Engineer: The target is a DUF115 domain-containing protein from Actinomycetes: MEVNDFYWYSRQITDQLAPKISPKYRPIVLASGGAGAWDLAIPILVGALSKEDVVITTAEKDALRELMEFRREPLTYLEQIRTSD

The starting nanobody, numbered sequentially along its chain, is: QVQLVESGGGLVQAGGSLRLSCAASERLSDNTVVGWFRQAPGKEREFVAAIYLGDGSTDYADSVKGRFTISRDNNKNTISLQMNSLKPEDTAVYYCAAVDIFSITDVFDPYKHWGQGTQVTVSS

Analyst: Every structure and effect here comes from a prediction model, and none rests on binding measurements.

Engineer: What does F108->L/P110->F do in the binder's CDR3?

Analyst: It is predicted to boost binding, and becomes the template. L108 keeps contact with the target's Y25, G47 and Y77, but gives up K51 and a backbone hydrogen bond to Y25. F110 touches Y25 as well as I28, which proline already reached. The binder's I104 also takes over from F102 against the target's L40. Broader nonpolar packing may help, though neither replacement can be credited alone.

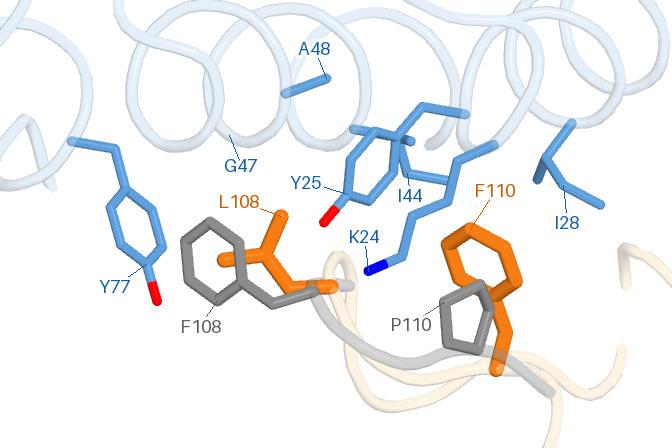
F108->L/P110->F near the target's Y25, I28, G47 and Y77, with old side chains gray, new ones orange and target residues blue. Dashes in these pictures mark polar contacts in a single prediction; only those that persist from model to model count as bonds in the text.

Engineer: And N31->Y, in CDR1?

Analyst: Predicted affinity is higher, so this is carried forward. Asparagine has no steady partner, whereas tyrosine rests against the target's A35. The larger ring probably spans a gap and covers the alanine's methyl group.

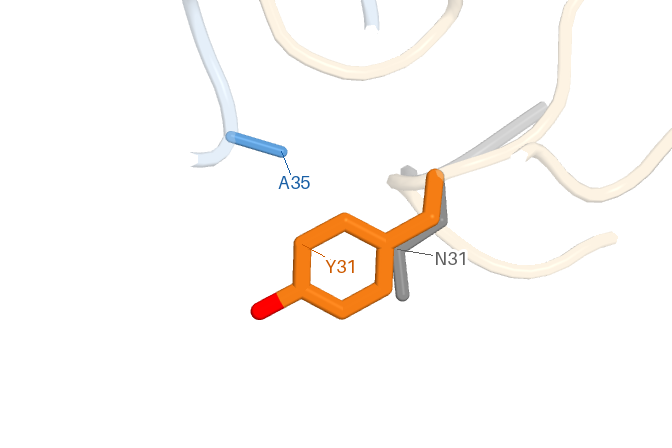
N31->Y beside the target's A35.

Engineer: How does V33->L/I104->P/L108->N fare?

Analyst: It is predicted to bind far worse. The binder shifts, and CDR1 residue 33 moves from the target's I28 to L40. P104 leaves L40 and I44 and only grazes Y25 and K51, while N108 has no lasting contact in place of leucine's patch around G47. Losing nonpolar side chains from CDR3 may be the cause, but the effects are entangled.

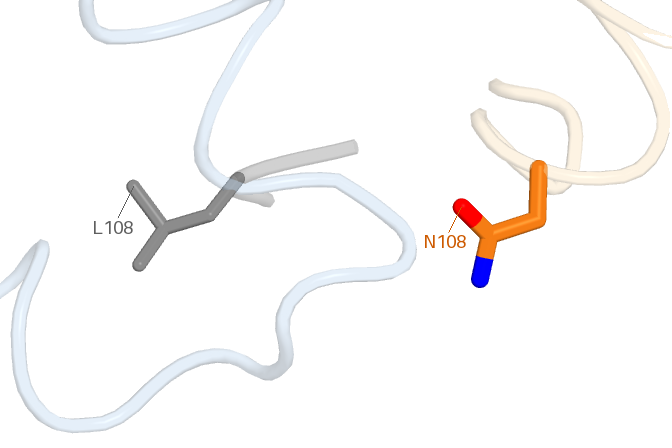
L108->N, with the template overlaid on the variant's pose and no target residue near enough to draw.

Engineer: What about I101->V/I104->T/L108->F, all in CDR3?

Analyst: Predicted affinity is much lower, and the binder cannot be placed reliably. In the template, I101 meets the target's A31 and S32, I104 meets L40 and I44, and L108 lies along Y25, G47, K51 and Y77. Threonine brings a hydroxyl to a greasy patch, which makes it a suspect, though this variant cannot single it out.

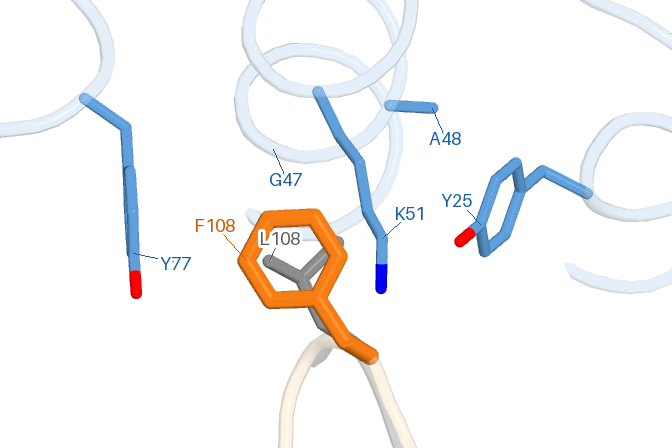
L108->F among the target's Y25, G47, K51 and Y77.

Engineer: What happens with F110->Q alone?

Analyst: It is predicted to be harmless, with no real gain, so the template keeps F110. Glutamine lies against the target's Y25 and I28 just as phenylalanine does, and the binder's Y111 settles onto I28. Its methylene groups may supply enough packing, so an aromatic ring seems optional here.

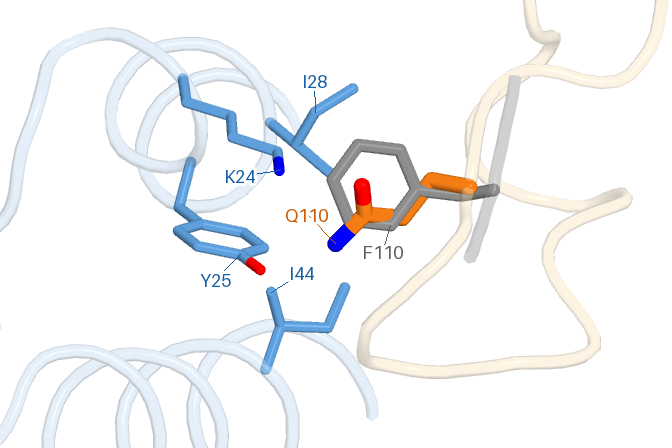
F110->Q beside the target's Y25 and I28.

Engineer: And V33->T/V99->I/I104->P?

Analyst: The set is predicted to diminish binding sharply, and no dependable complex emerges. In the template, V33 sits against the target's I28, V99 in CDR3 just brushes it, and I104 covers L40 and I44. Threonine adds polarity, isoleucine adds bulk, and proline restricts the loop's backbone. Any of these could contribute.

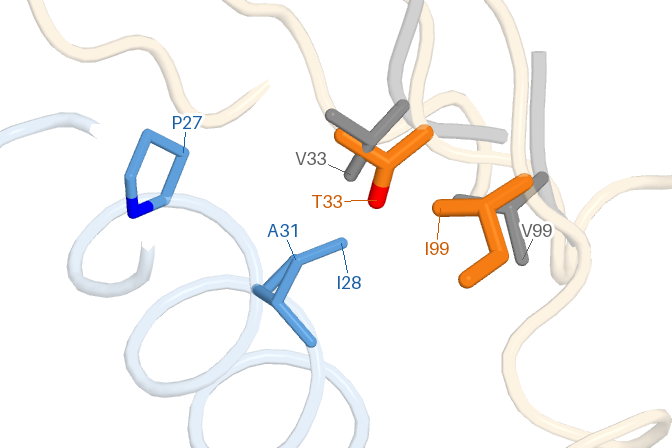
V33->T/V99->I near the target's P27, I28 and A31.

Engineer: What does V107->T do in CDR3?

Analyst: It is predicted to be very harmful. Valine nestles against the target's P43, I44 and Y77, but threonine holds no stable contact. The binder shifts, with F102 leaving the target's A35 and I104 leaving I44. These side chains have nearly the same shape, so the likely cost is putting a hydroxyl, which prefers water, where a methyl group was sheltered.

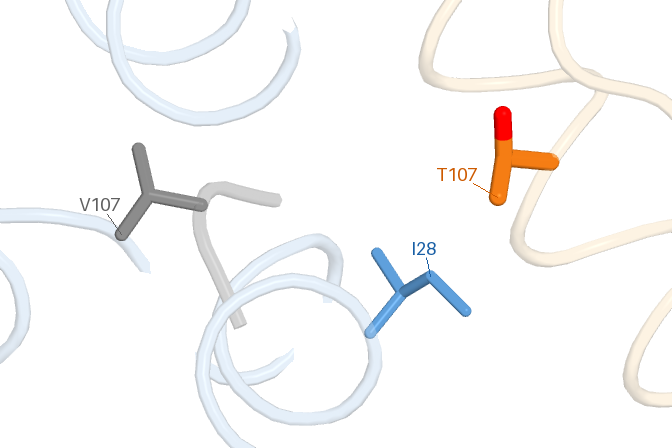
V107->T and the target's I28, with the template overlaid on the variant's pose.

Engineer: How about I104->R/F110->V?

Analyst: This variant is predicted to bind worse. R104 still touches the target's I44 but loses L40, while V110 keeps Y25 and I28. A flexible, charged arginine probably covers that nonpolar patch less well than isoleucine, although the smaller residue at 110 may share the cost.

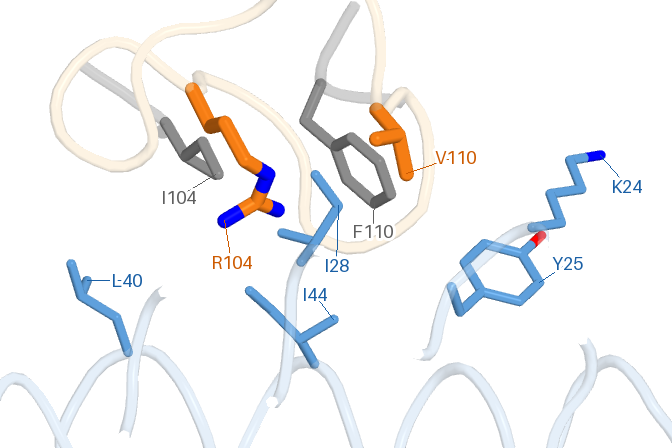
I104->R/F110->V near the target's Y25, I28, L40 and I44.

Engineer: What comes of Y31->F/I101->V/L108->R?

Analyst: Predicted affinity is lower. F31 stays on the target's A35, and V101 on A31 and S32. R108 loses Y25, keeps G47, K51 and Y77, and forms a hydrogen bond to the target's Q80. The binder also gains packing on P27, I28 and I44, so the contacts do not readily explain the drop. One possibility is that arginine's positive charge sits poorly beside K51.

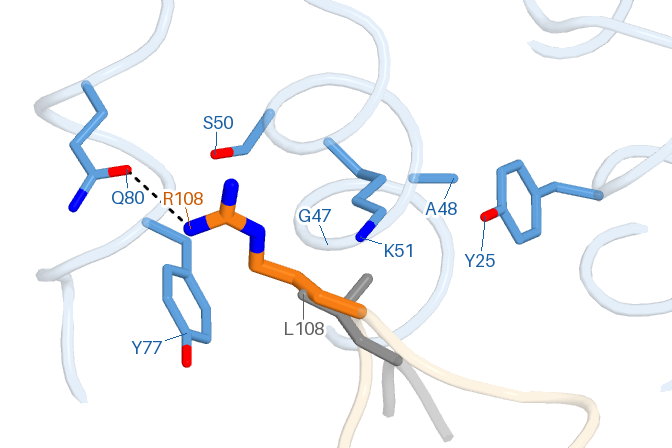
L108->R among the target's G47, K51, Y77 and Q80.

Engineer: And I104->Y/V107->Q?

Analyst: The pair is predicted to diminish binding greatly. Y104 retains the target's I44 but not L40, and Q107 keeps none of valine's contacts. Elsewhere, the binder's F47, D59 and F102 lose K24, P23 and A35 respectively, though F110 gains I44. As with threonine, a polar group at 107 seems ill suited, but tyrosine's bulk may matter too.

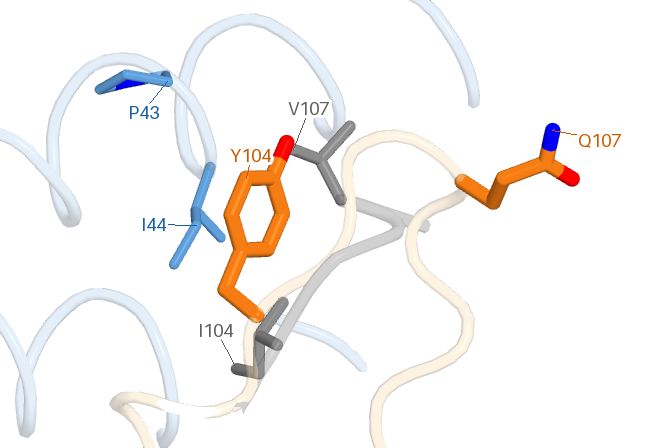
I104->Y/V107->Q near the target's P43 and I44, with the template overlaid on the variant's pose.

Engineer: What is the effect of Y111->R, late in CDR3?

Analyst: Predicted affinity is far lower, and the binder's position becomes uncertain. Y111 only skims the target's I28 in the template, so its direct contact does not account for so large an effect. The ring may support the shape of CDR3 in a way arginine cannot.

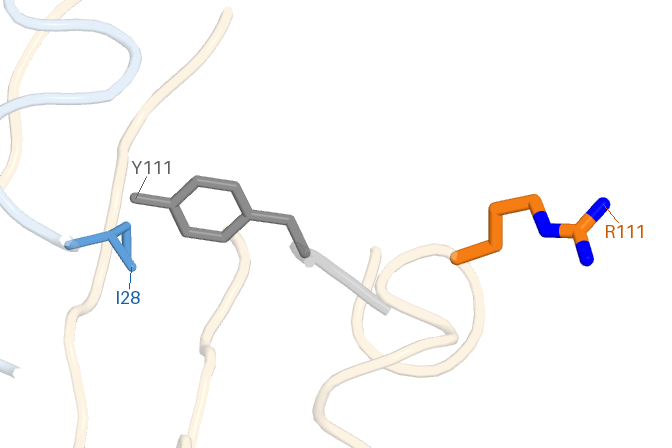
Y111->R beside the target's I28, with the variant overlaid on the template's pose.

Engineer: And Y52->R, in CDR2?

Analyst: That is predicted to be severely harmful, leaving no credible binding arrangement. Y52 lies against the target's A31, in a stretch of small, uncharged residues. A flat ring probably suits that surface, which offers arginine's charge no obvious partner.

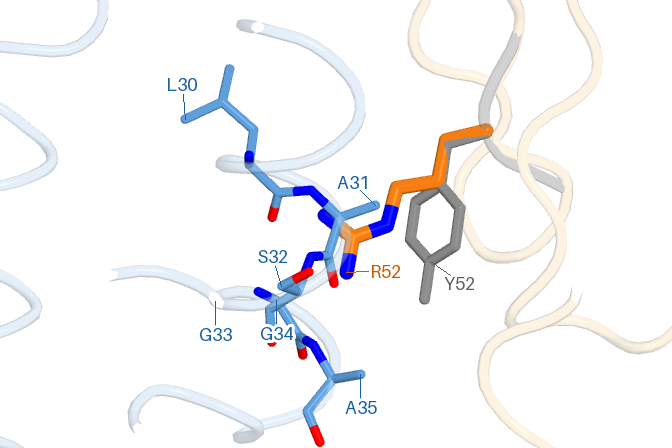
Y52->R near the target's A31, S32 and A35, with the variant overlaid on the template's pose.

Engineer: How does V33->L/D59->S/V107->I turn out?

Analyst: It is predicted to bind much worse, with no trustworthy placement. In the template, D59 in CDR2 touches the target's P23 and P27 and forms a salt bridge with R26, which serine cannot do. The other replacements enlarge valines that fit against I28 and against P43, I44 and Y77. Lost charge pairing and crowding are both plausible.

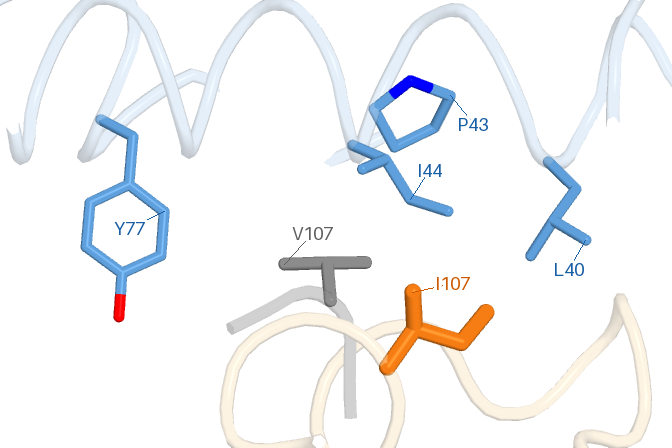
V107->I among the target's L40, P43, I44 and Y77.

Engineer: What about Y52->F/I101->V/L108->F?

Analyst: This combination is predicted to be helpful, and becomes the template. F52 keeps the target's A31, and V101 keeps A31 and S32. F108 lies along G47, K51 and Y77 but loses Y25. The binder's F110 gains I44, while F47 lets go of K24. Such similar contacts leave the source of the gain unclear.

The replacements at 101 and 108 also appeared with I104->T, where predicted affinity fell steeply. That strengthens the suspicion of threonine, although F52 could be compensating here.

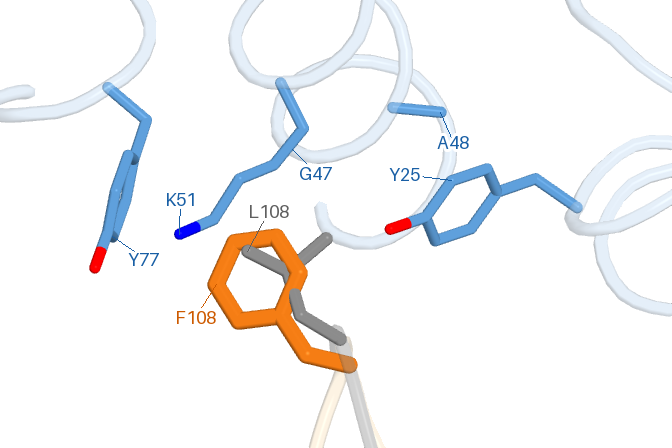
L108->F near the target's Y25, G47, K51 and Y77.

Engineer: What does D59->G do by itself?

Analyst: It is predicted to diminish binding drastically, and the complex is no longer well defined. Glycine removes the side chain that pairs with the target's R26 and lies against P23 and P27. The salt bridge is probably an anchor, though lost packing and a looser backbone could also count.

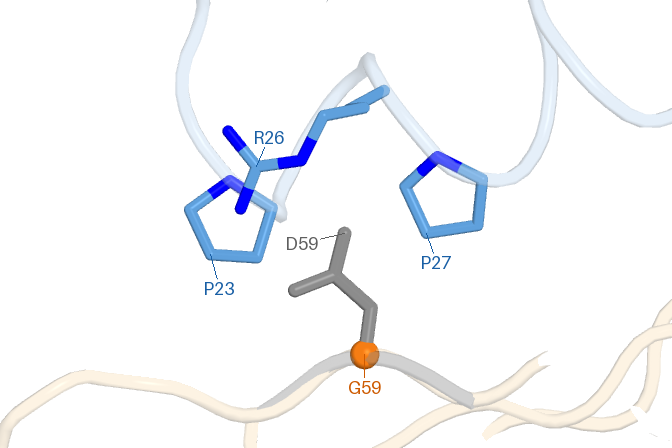
D59->G near the target's P23, R26 and P27, with the variant overlaid on the template's pose.

Engineer: And D59->F/F108->R/F110->V?

Analyst: Predicted affinity is much lower, without a convincing pose. Phenylalanine cannot replace aspartate's charge opposite the target's R26. Arginine brings a positive charge to the site beside K51, and valine offers less surface than F110, which spans Y25, I28 and I44. All three could contribute.

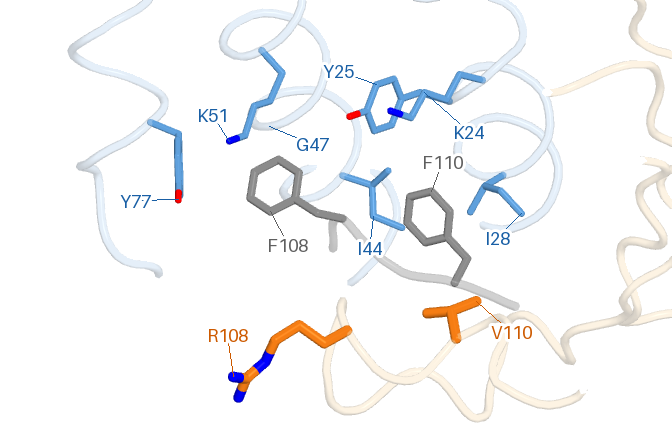
F108->R/F110->V near the target's Y25, I28, K51 and Y77, with the variant overlaid on the template's pose.

Engineer: What happens with D59->G/F110->T?

Analyst: The variant is predicted to bind far worse, and its placement is unresolved. It removes the salt bridge to the target's R26 and shortens the side chain facing Y25, I28 and I44. D59->G alone has a similar effect, so this says little about threonine at 110.

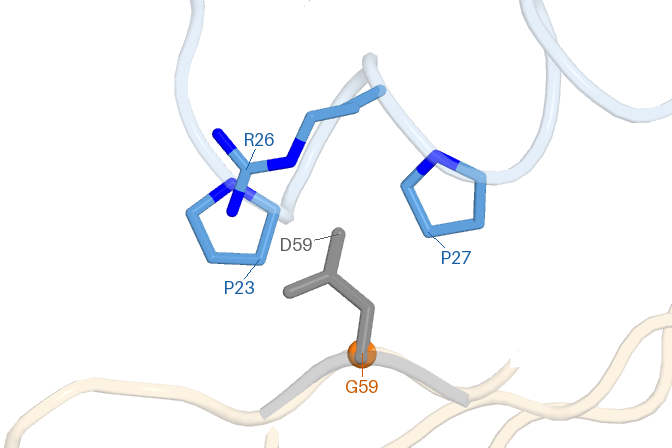
D59->G beside the target's P23, R26 and P27, with the variant overlaid on the template's pose.

Engineer: Which design is best overall?

Analyst: The current template is predicted to bind far better than the start, with a confidently modelled interface. It carries N31->Y/Y52->F/I101->V/P110->F, and position 108 is back to phenylalanine. Its sequence is: QVQLVESGGGLVQAGGSLRLSCAASERLSDYTVVGWFRQAPGKEREFVAAIFLGDGSTDYADSVKGRFTISRDNNKNTISLQMNSLKPEDTAVYYCAAVDVFSITDVFDFYKHWGQGTQVTVSS

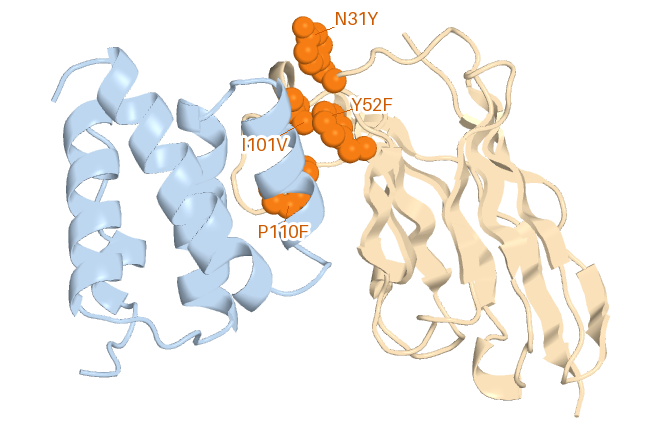
The whole final complex, with the target pale blue, the binder pale orange and side chains that differ from the start as orange spheres.

Engineer: What does this target want from a binder?

Analyst: The predictions favor broad nonpolar coverage of its helices, plus aspartate at binder position 59 to pair with the target's R26. Single replacements give the clearest support for D59, valine at 107 against P43 and I44, tyrosine at 31 over A35, an aromatic ring at 52 over A31, and tyrosine at 111 near I28.

Combined replacements suggest keeping isoleucine at 104 against the target's L40 and I44, valine at 33 against I28, and phenylalanine or leucine at 108 along G47 and Y77. Position 101 accepts valine or isoleucine, and 110 accepts phenylalanine or glutamine.

The predictions argue against removing the acid at 59, putting a polar group at 107, or placing arginine at 52 or 111. Less certainly, they also disfavor proline or polar residues at 104, and asparagine or arginine at 108.